Side-chain swaps in an antibody Fv modelled against an HxlR-type protein

The surface covered by the binder was a stretch of helices, strands and connecting loops, where small nonpolar residues lay among threonines and charged side chains. It belonged to an HTH hxlR-type domain-containing protein from Microbacteriaceae. All structures and changes in binding described here were computed, and none was measured.

Target sequence: MTALPAETNFTLDPDADALCREPSSRALVRDVFSLTSDKWSMSVIRALAAGPVRFTHLMADIPGISHRMLTRTLRALERDGLVSRTSYPESPPRVEYELTTLGTTLSEPVRAFIDWTQRHRAEIEESRARFDG

Starting Fv: VH: DVQLQESGPSLVKPSQTLSLTCSVTGDSVSYGRWSWIRKFPGNRLEYMGYVSTQGDTIYNPSLKSRISITRDTSKNQYYLDLNSVTTEDTATYYCANGGFEYWGQGTLVTVSA VL: DIVLTQSPATLSVTPGNSVSLSCRASQSTFGALHWYQQKSHESPRLLIKFETSLMSGIPSRFSGSGSGTDFTLSINSVETEDFGMYFCQQVFGFPFTFGGGTKLEIK

This is the structural model for those sequences.
Amino acid sequence: MTALPAETNFTLDPDADALCREPSSRALVRDVFSLTSDKWSMSVIRALAAGPVRFTHLMADIPGISHRMLTRTLRALERDGLVSRTSYPESPPRVEYELTTLGTTLSEPVRAFIDWTQRHRAEIEESRARFDG
Amino acid sequence: DVQLQESGPSLVKPSQTLSLTCSVTGDSVSYGRWSWIRKFPGNRLEYMGYVSTQGDTIYNPSLKSRISITRDTSKNQYYLDLNSVTTEDTATYYCANGGFEYWGQGTLVTVSA
Amino acid sequence: DIVLTQSPATLSVTPGNSVSLSCRASQSTFGALHWYQQKSHESPRLLIKFETSLMSGIPSRFSGSGSGTDFTLSINSVETEDFGMYFCQQVFGFPFTFGGGTKLEIK
Repeated sequence: MTALPAETNFTLDPDADALCREPSSRALVRDVFSLTSDKWSMSVIRALAAGPVRFTHLMADIPGISHRMLTRTLRALERDGLVSRTSYPESPPRVEYELTTLGTTLSEPVRAFIDWTQRHRAEIEESRARFDG
Repeated sequence: DVQLQESGPSLVKPSQTLSLTCSVTGDSVSYGRWSWIRKFPGNRLEYMGYVSTQGDTIYNPSLKSRISITRDTSKNQYYLDLNSVTTEDTATYYCANGGFEYWGQGTLVTVSA
Repeated sequence: DIVLTQSPATLSVTPGNSVSLSCRASQSTFGALHWYQQKSHESPRLLIKFETSLMSGIPSRFSGSGSGTDFTLSINSVETEDFGMYFCQQVFGFPFTFGGGTKLEIK
């Protein structure tokens, strides 16, 4: 078995080394990590933070999102088990979306990344300025 | 037109279980998140936990295994049980929906020998 | 737990003047910050969700702003019905947490 180095882009501690050695695990880590940089996914997660919301109210709560983009984002989040969809037997049917228990736990890694970036903002900006000349 | 109303005892002895009921009208407890929050003397608010549409519960770790939130969809009510109370559990208890748009009026529960 | 620190603890104001109430988070809230008003013997009333979104029925003299960990509730031209307690709440990280409150009182 060829040992792969722990990839700093996908793991931030040595206990995650097993994830880096399996191709399907590496892909999953990459996919979930890229979720944190996806504008629409994180906007939906934020809008659902307090409880279930109807589709049309989600659109109102996420400025600039189109119907098509919200639909795609919700389907992707549902596929990943982060959001659940409930259809109520009404006329017309009422559909609501809600964070799953798994979805609520995603706030911790997202906050850690945001906090790190904010704490080091001046240093990063200074380095970029020196590099760009 | 959603309304929530807490009910239950106003006085509980230490080591007993505090049990409260939230009665909901204008919406169904079968859907959404249904929360309990408490306010201690001195204006400190604490989020206690919720029961979700799927029946899952999430509890504040500060309450450890003392808390249980359940619901009865046939009565359109949900409940708080807090075991092994001490005087530090004296607070005004509120029920609220998941969006925090609707709150009950609150019920003061005093834990005293 | 994310600690929310509100300041000042008490703010005295003459009706007609404008005020700003501060809420500072110990960690990022990713924009999931709410503001509440609570008057004596009443339950909390949600004023603003997600830093800036004013709830239906709340007067436009209320507004929210913030960046990262520093958040502000502003009340332009305070009216007598505005006096009471104001709380911030974060709903991004579980457990959800509240600030200690700011009492707005008549000067």

Binder residues are marked heavy or light and numbered sequentially along each chain, not by an antibody scheme. Unmarked residues are the target's. Each candidate was made from the working design, the best so far, and compared with it.

(1) The first candidate combined heavy R33L in CDR-H1 with light A32W in CDR-L1. The starting Fv had no reliable placement on the target, so neither old residue had known partners. The swaps were predicted to be detrimental to binding and were dropped. Trading a charge for leucine and adding a large ring left the placement uncertain, so no contact could explain the result.

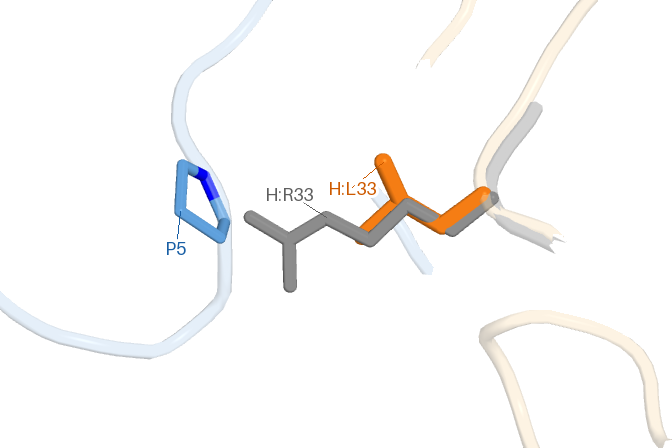
Heavy R33L near target P5, with the old binder laid onto the new pose and, as in all close-ups, the old side chain gray, the new one orange and the target blue. Only one of the repeated predictions is pictured each time, with dashes for its possible hydrogen bonds; a bond that most other predictions lack is treated as absent in the text.

(2) Heavy Y50F/light K49R removed a hydroxyl in CDR-H2 and exchanged one positive framework residue for another, again with no contacts to go on. The modelled binder held the target more loosely than the working design did. Its position remained unresolved, and these conservative swaps were discarded.

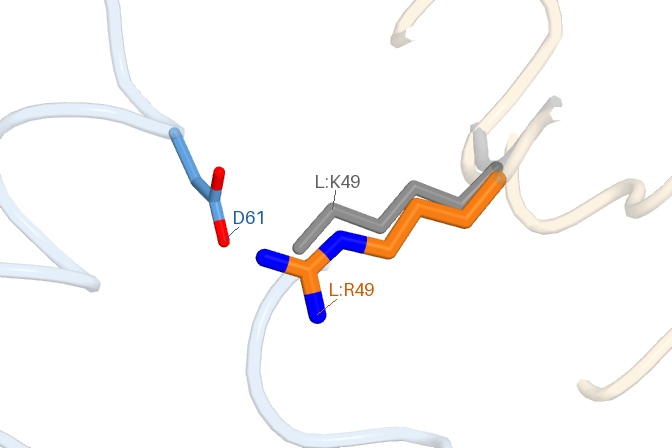
Light K49R with target D61.

(3) Heavy I58Q/light F50A made a CDR-H2 residue polar and removed a ring from CDR-L2, where the partners were likewise unknown. The pair was a predicted setback and was not kept. Both swaps gave up nonpolar surface, but without a dependable complex the cause stayed open.

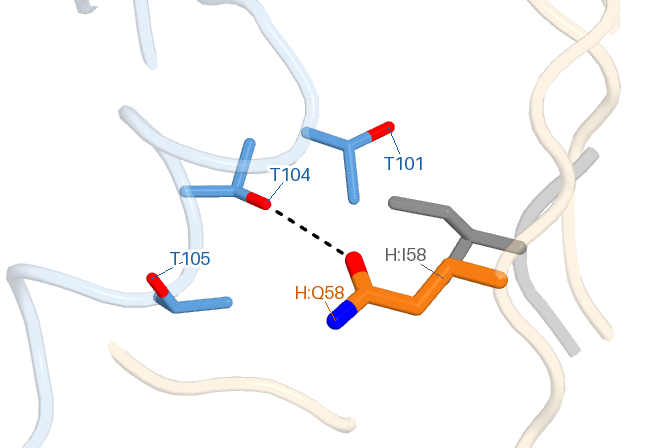
Heavy I58Q with target T101, T104 and T105.

(4) Light V91F enlarged a CDR-L3 valine that had no established contacts. Applied to this binder, it was predicted to benefit binding, and it entered the working design. The Fv now took up a defined position, with the new ring against A49 and A50 at the end of a target helix. Alanines leave room for a broad nonpolar group, and phenylalanine probably covered a patch that valine was too short to reach.

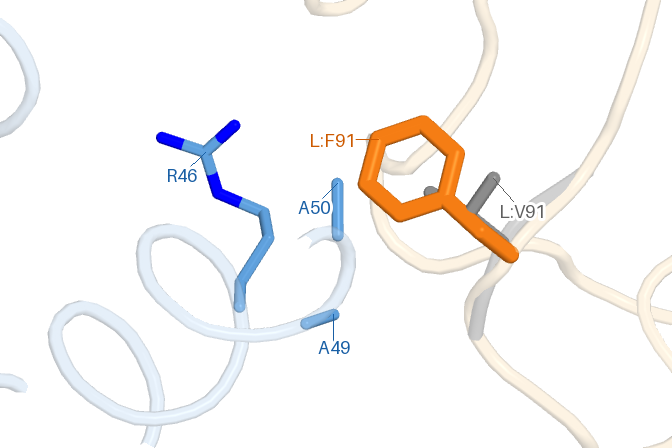
Light V91F with target R46, A49 and A50.

(5) The next candidate was heavy R33H/light P95Q. The arginine had formed a salt bridge with E98, hydrogen-bonded to the A49 backbone and rested on G51 and P52. The CDR-L3 proline had no lasting contact. After the swaps, the binder was predicted to grip more tightly, and both were carried forward. Heavy H33 kept only the contact with G51 and P52, while light Q95 stayed clear of the target. The Fv shifted, and heavy Y31 left T86 for E90 and R94, while hydrogen bonds from heavy T53 to E98 and light Q27 to R111 were lost. A compact ring may have suited the glycine-proline loop, or removing light P95 may have relaxed CDR-L3.

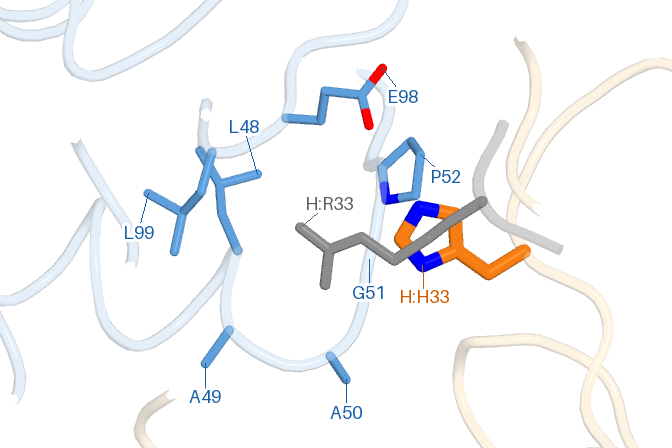
Heavy R33H with target A49, G51, P52 and E98.

(6) Light F50L/F91R replaced a ring lying against R46, A47 and D61, and the ring covering A49 and A50. This was a large predicted setback, and the working design stood. The Fv no longer settled in any credible position. Alanine methyl groups offer arginine no compensation for burying its charge, and leucine lacks a flat face, so either swap could have been responsible.

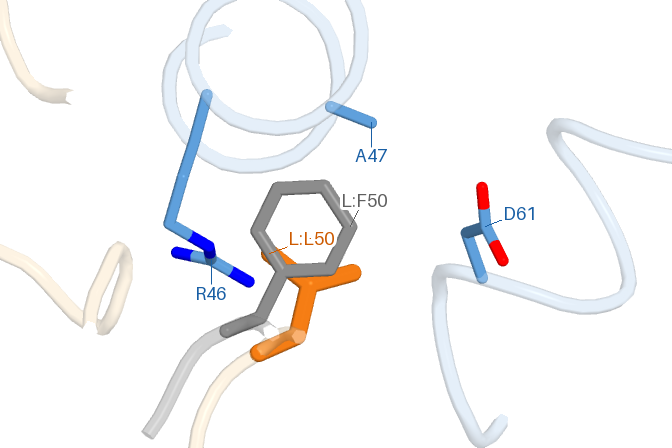
Light F50L with target R46, A47 and D61.

(7) Heavy Y31R/H33R placed arginines in CDR-H1. The tyrosine had touched Y88, E90 and R94, with a hydrogen bond to E90, and the histidine had lain on G51 and P52. The pair was predicted to be neutral for binding and was not adopted. Heavy R31 formed a salt bridge with E90 but came close to the like charge of R94. Heavy R33 kept the loop contacts and hydrogen-bonded to the A50 backbone. Meanwhile, heavy D27 lost its salt bridge with R94 and light F96 left A50. Gains and losses plausibly cancelled.

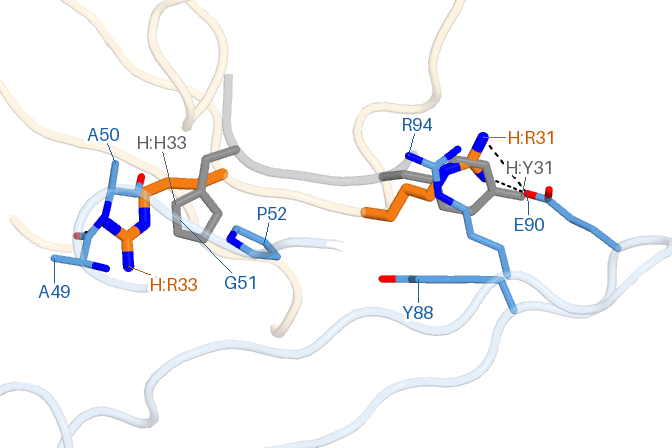
Heavy Y31R/H33R with target A50, G51, P52, Y88, E90 and R94.

(8) Heavy S52M lengthened a CDR-H2 serine that had no regular partner. The resulting binder was predicted to hold on far more loosely, and the swap was rejected. The methionine reached T101, and hydrogen bonds formed from heavy T53 to E98 and heavy D56 to T101. Heavy Y31, however, slid from E90 and R94 to T86. The extra bulk may have displaced the heavy loops in this setting, though the contacts did not explain so large a loss.

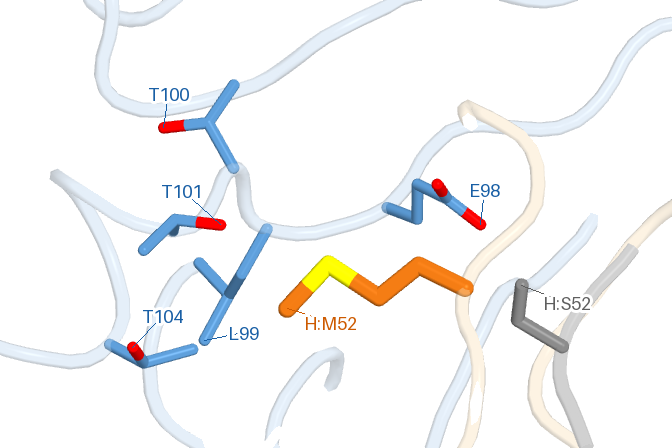
Heavy S52M with target E98, T100 and T101.

(9) Heavy W34I/light T29V altered CDR-H1 and CDR-L1 at residues that made no sustained contact with the target. The pair was a likely improvement in computed binding and joined the working design. Neither new side chain engaged the target. Instead, the heavy V29 backbone hydrogen-bonded to R94, and heavy T53 bonded to E98 through both backbone and side chain. Heavy Y31 let go of E90, and the heavy D27 salt bridge with R94 was lost. One or both swaps probably acted indirectly, by changing how the loops met the target's strands.

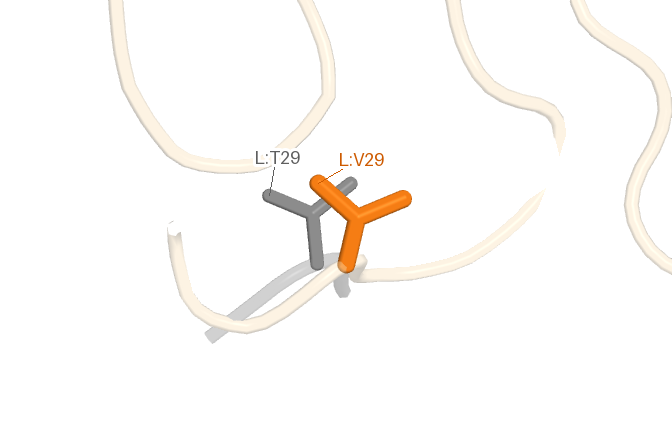
Light T29V, with no target residue near enough to be drawn.

(10) In heavy G32F/D56K, the CDR-H1 glycine had no steady partner, and the CDR-H2 aspartate had hydrogen-bonded to T101. The swaps were predicted to be strongly detrimental and were discarded. The lysine bonded to the L99 backbone, while the phenylalanine found no partner. New contacts arose with Y88, R46 and A49, but hydrogen bonds were lost between the heavy V29 backbone and R94, and from heavy H33 and the heavy T53 backbone to E98. Crowding at the former glycine, the charge reversal, or both may have disturbed the fit along the strands.

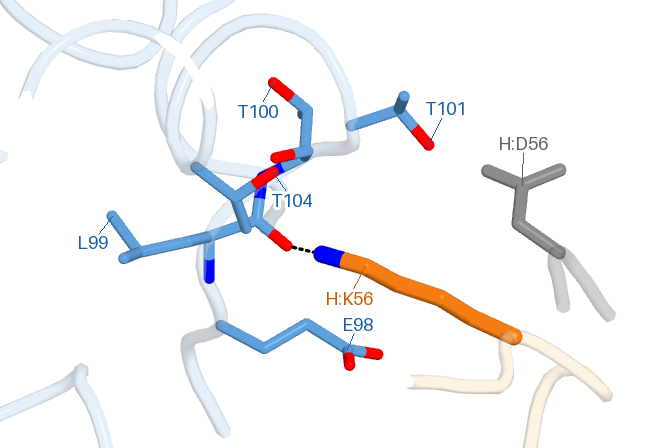
Heavy D56K with target E98, L99 and T101.

(11) Heavy Y50I/light F50R replaced a tyrosine that only grazed T104 and a phenylalanine seated on R46 and A47. The binder's predicted hold became far weaker, and neither swap was kept. No trustworthy placement remained. An arginine facing R46 would be expected to meet repulsion. Every candidate lacking the light F50 ring had fared worse, although each also carried another swap.

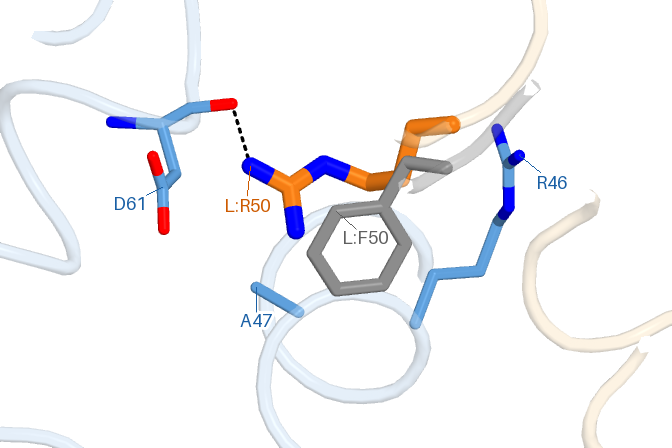
Light F50R with target R46, A47 and D61.

(12) Heavy S52M was tried again, together with light F96K in CDR-L3. The serine now brushed E98, and the phenylalanine rested on A50. The combination was a predicted improvement and became the working design. The methionine lay across E98, T100 and T101, and the lysine hydrogen-bonded to the A50 backbone. Heavy D56 still touched T101 but lost its hydrogen bond, and the backbone bond between heavy G99 and A50 also went. Lysine suits an exposed carbonyl near a helix end. Because heavy S52M alone had done badly earlier, its value apparently depended on context, whether light K96 or the intervening heavy W34I/light T29V.

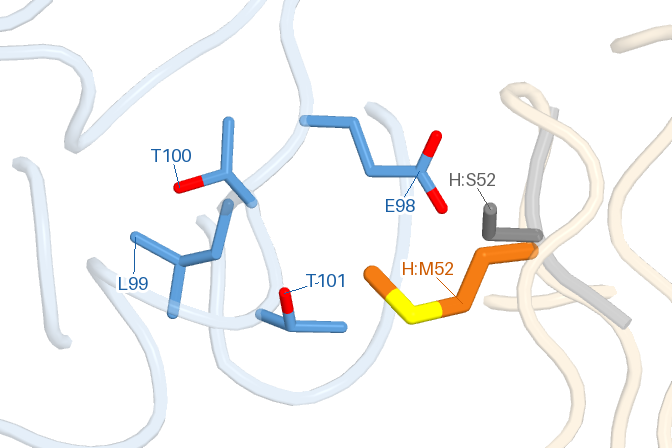
Heavy S52M with target E98, T100 and T101.

(13) Heavy V29I slightly enlarged the CDR-H1 residue whose backbone bonded to R94. It was predicted to be neutral for binding, and valine was retained. The isoleucine made only glancing contact with R94, suggesting that this hydrogen bond was not essential by itself.

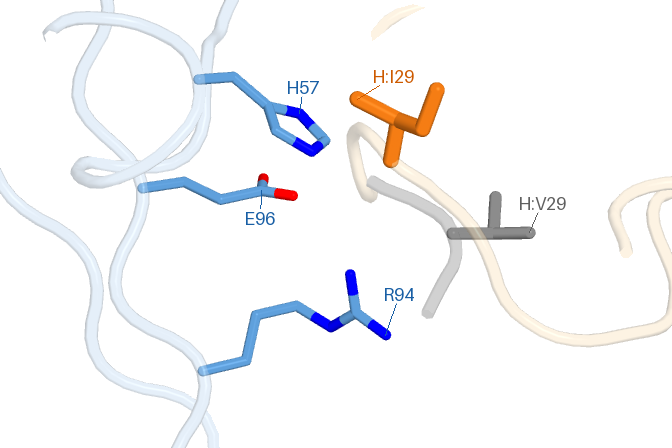
Heavy V29I with target H57, R94 and E96.

(14) Light G93D/K96G changed a CDR-L3 glycine that skimmed T104, S107 and R111, and the lysine bonded to the A50 backbone. The modelled binder held on far more loosely, and the swaps were dropped. The aspartate only brushed S107, forming no salt bridge with R111, and the new glycine had no partner. Heavy M52 left E98 and light S28 left I114, although the hydrogen bonds from heavy G99 to A50 and heavy D56 to T101 returned. Losing the lysine, pressing a charge against the helix, or both could have accounted for the decline.

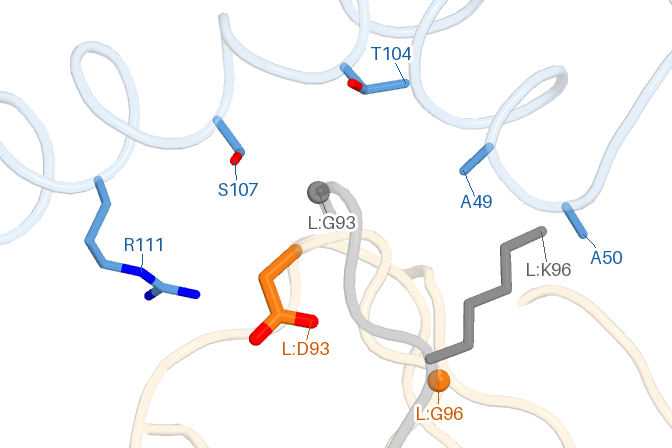
Light G93D/K96G with target A50, T104, S107 and R111.

The best design overall was candidate 12, carrying heavy R33H/W34I/S52M and light T29V/V91F/P95Q/F96K. It was predicted to bind far better than the starting Fv, with a well-defined interface.

Final Fv: VH: DVQLQESGPSLVKPSQTLSLTCSVTGDSVSYGHISWIRKFPGNRLEYMGYVMTQGDTIYNPSLKSRISITRDTSKNQYYLDLNSVTTEDTATYYCANGGFEYWGQGTLVTVSA VL: DIVLTQSPATLSVTPGNSVSLSCRASQSVFGALHWYQQKSHESPRLLIKFETSLMSGIPSRFSGSGSGTDFTLSINSVETEDFGMYFCQQFFGFQKTFGGGTKLEIK

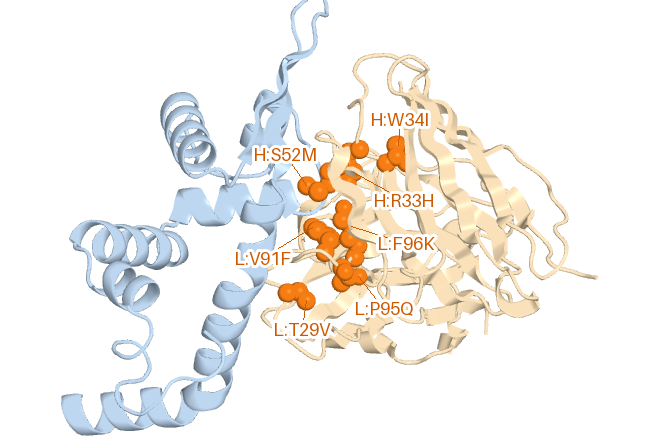
The whole final complex, with the target pale blue, the binder pale orange and side chains that differ from the start as orange spheres.

On this target, the predictions favored aromatic cover for the helices. Light F91 on A49 and A50 had the clearest support, being the only gain from a lone swap. Heavy F100 also covered A50, and light F50 lay on R46 and A47. Untested but prominent were light F30 on M42, R46 and I114, light F92 on S107, V110 and R111, and light F94 on T101, T104 and T105.

Around these rings, the models favored well-placed polar groups: light K96 at the A50 backbone, light K49 opposite D61, and light S28 at R111 and D115. Along the strands, heavy H33 and T53 bonded to E98, heavy S30 to E96, and the heavy Y31 and V29 backbones to Y88 and R94. Heavy M52 fitted over E98, T100 and T101, but only in the right background.

The predictions argued against losing the rings at light 50 and 91, especially to arginine, against bulk at heavy 32 combined with a positive charge at heavy 56, and against an acid at light 93 combined with removal of light K96. These warnings all came from paired swaps, so the share of each remained uncertain.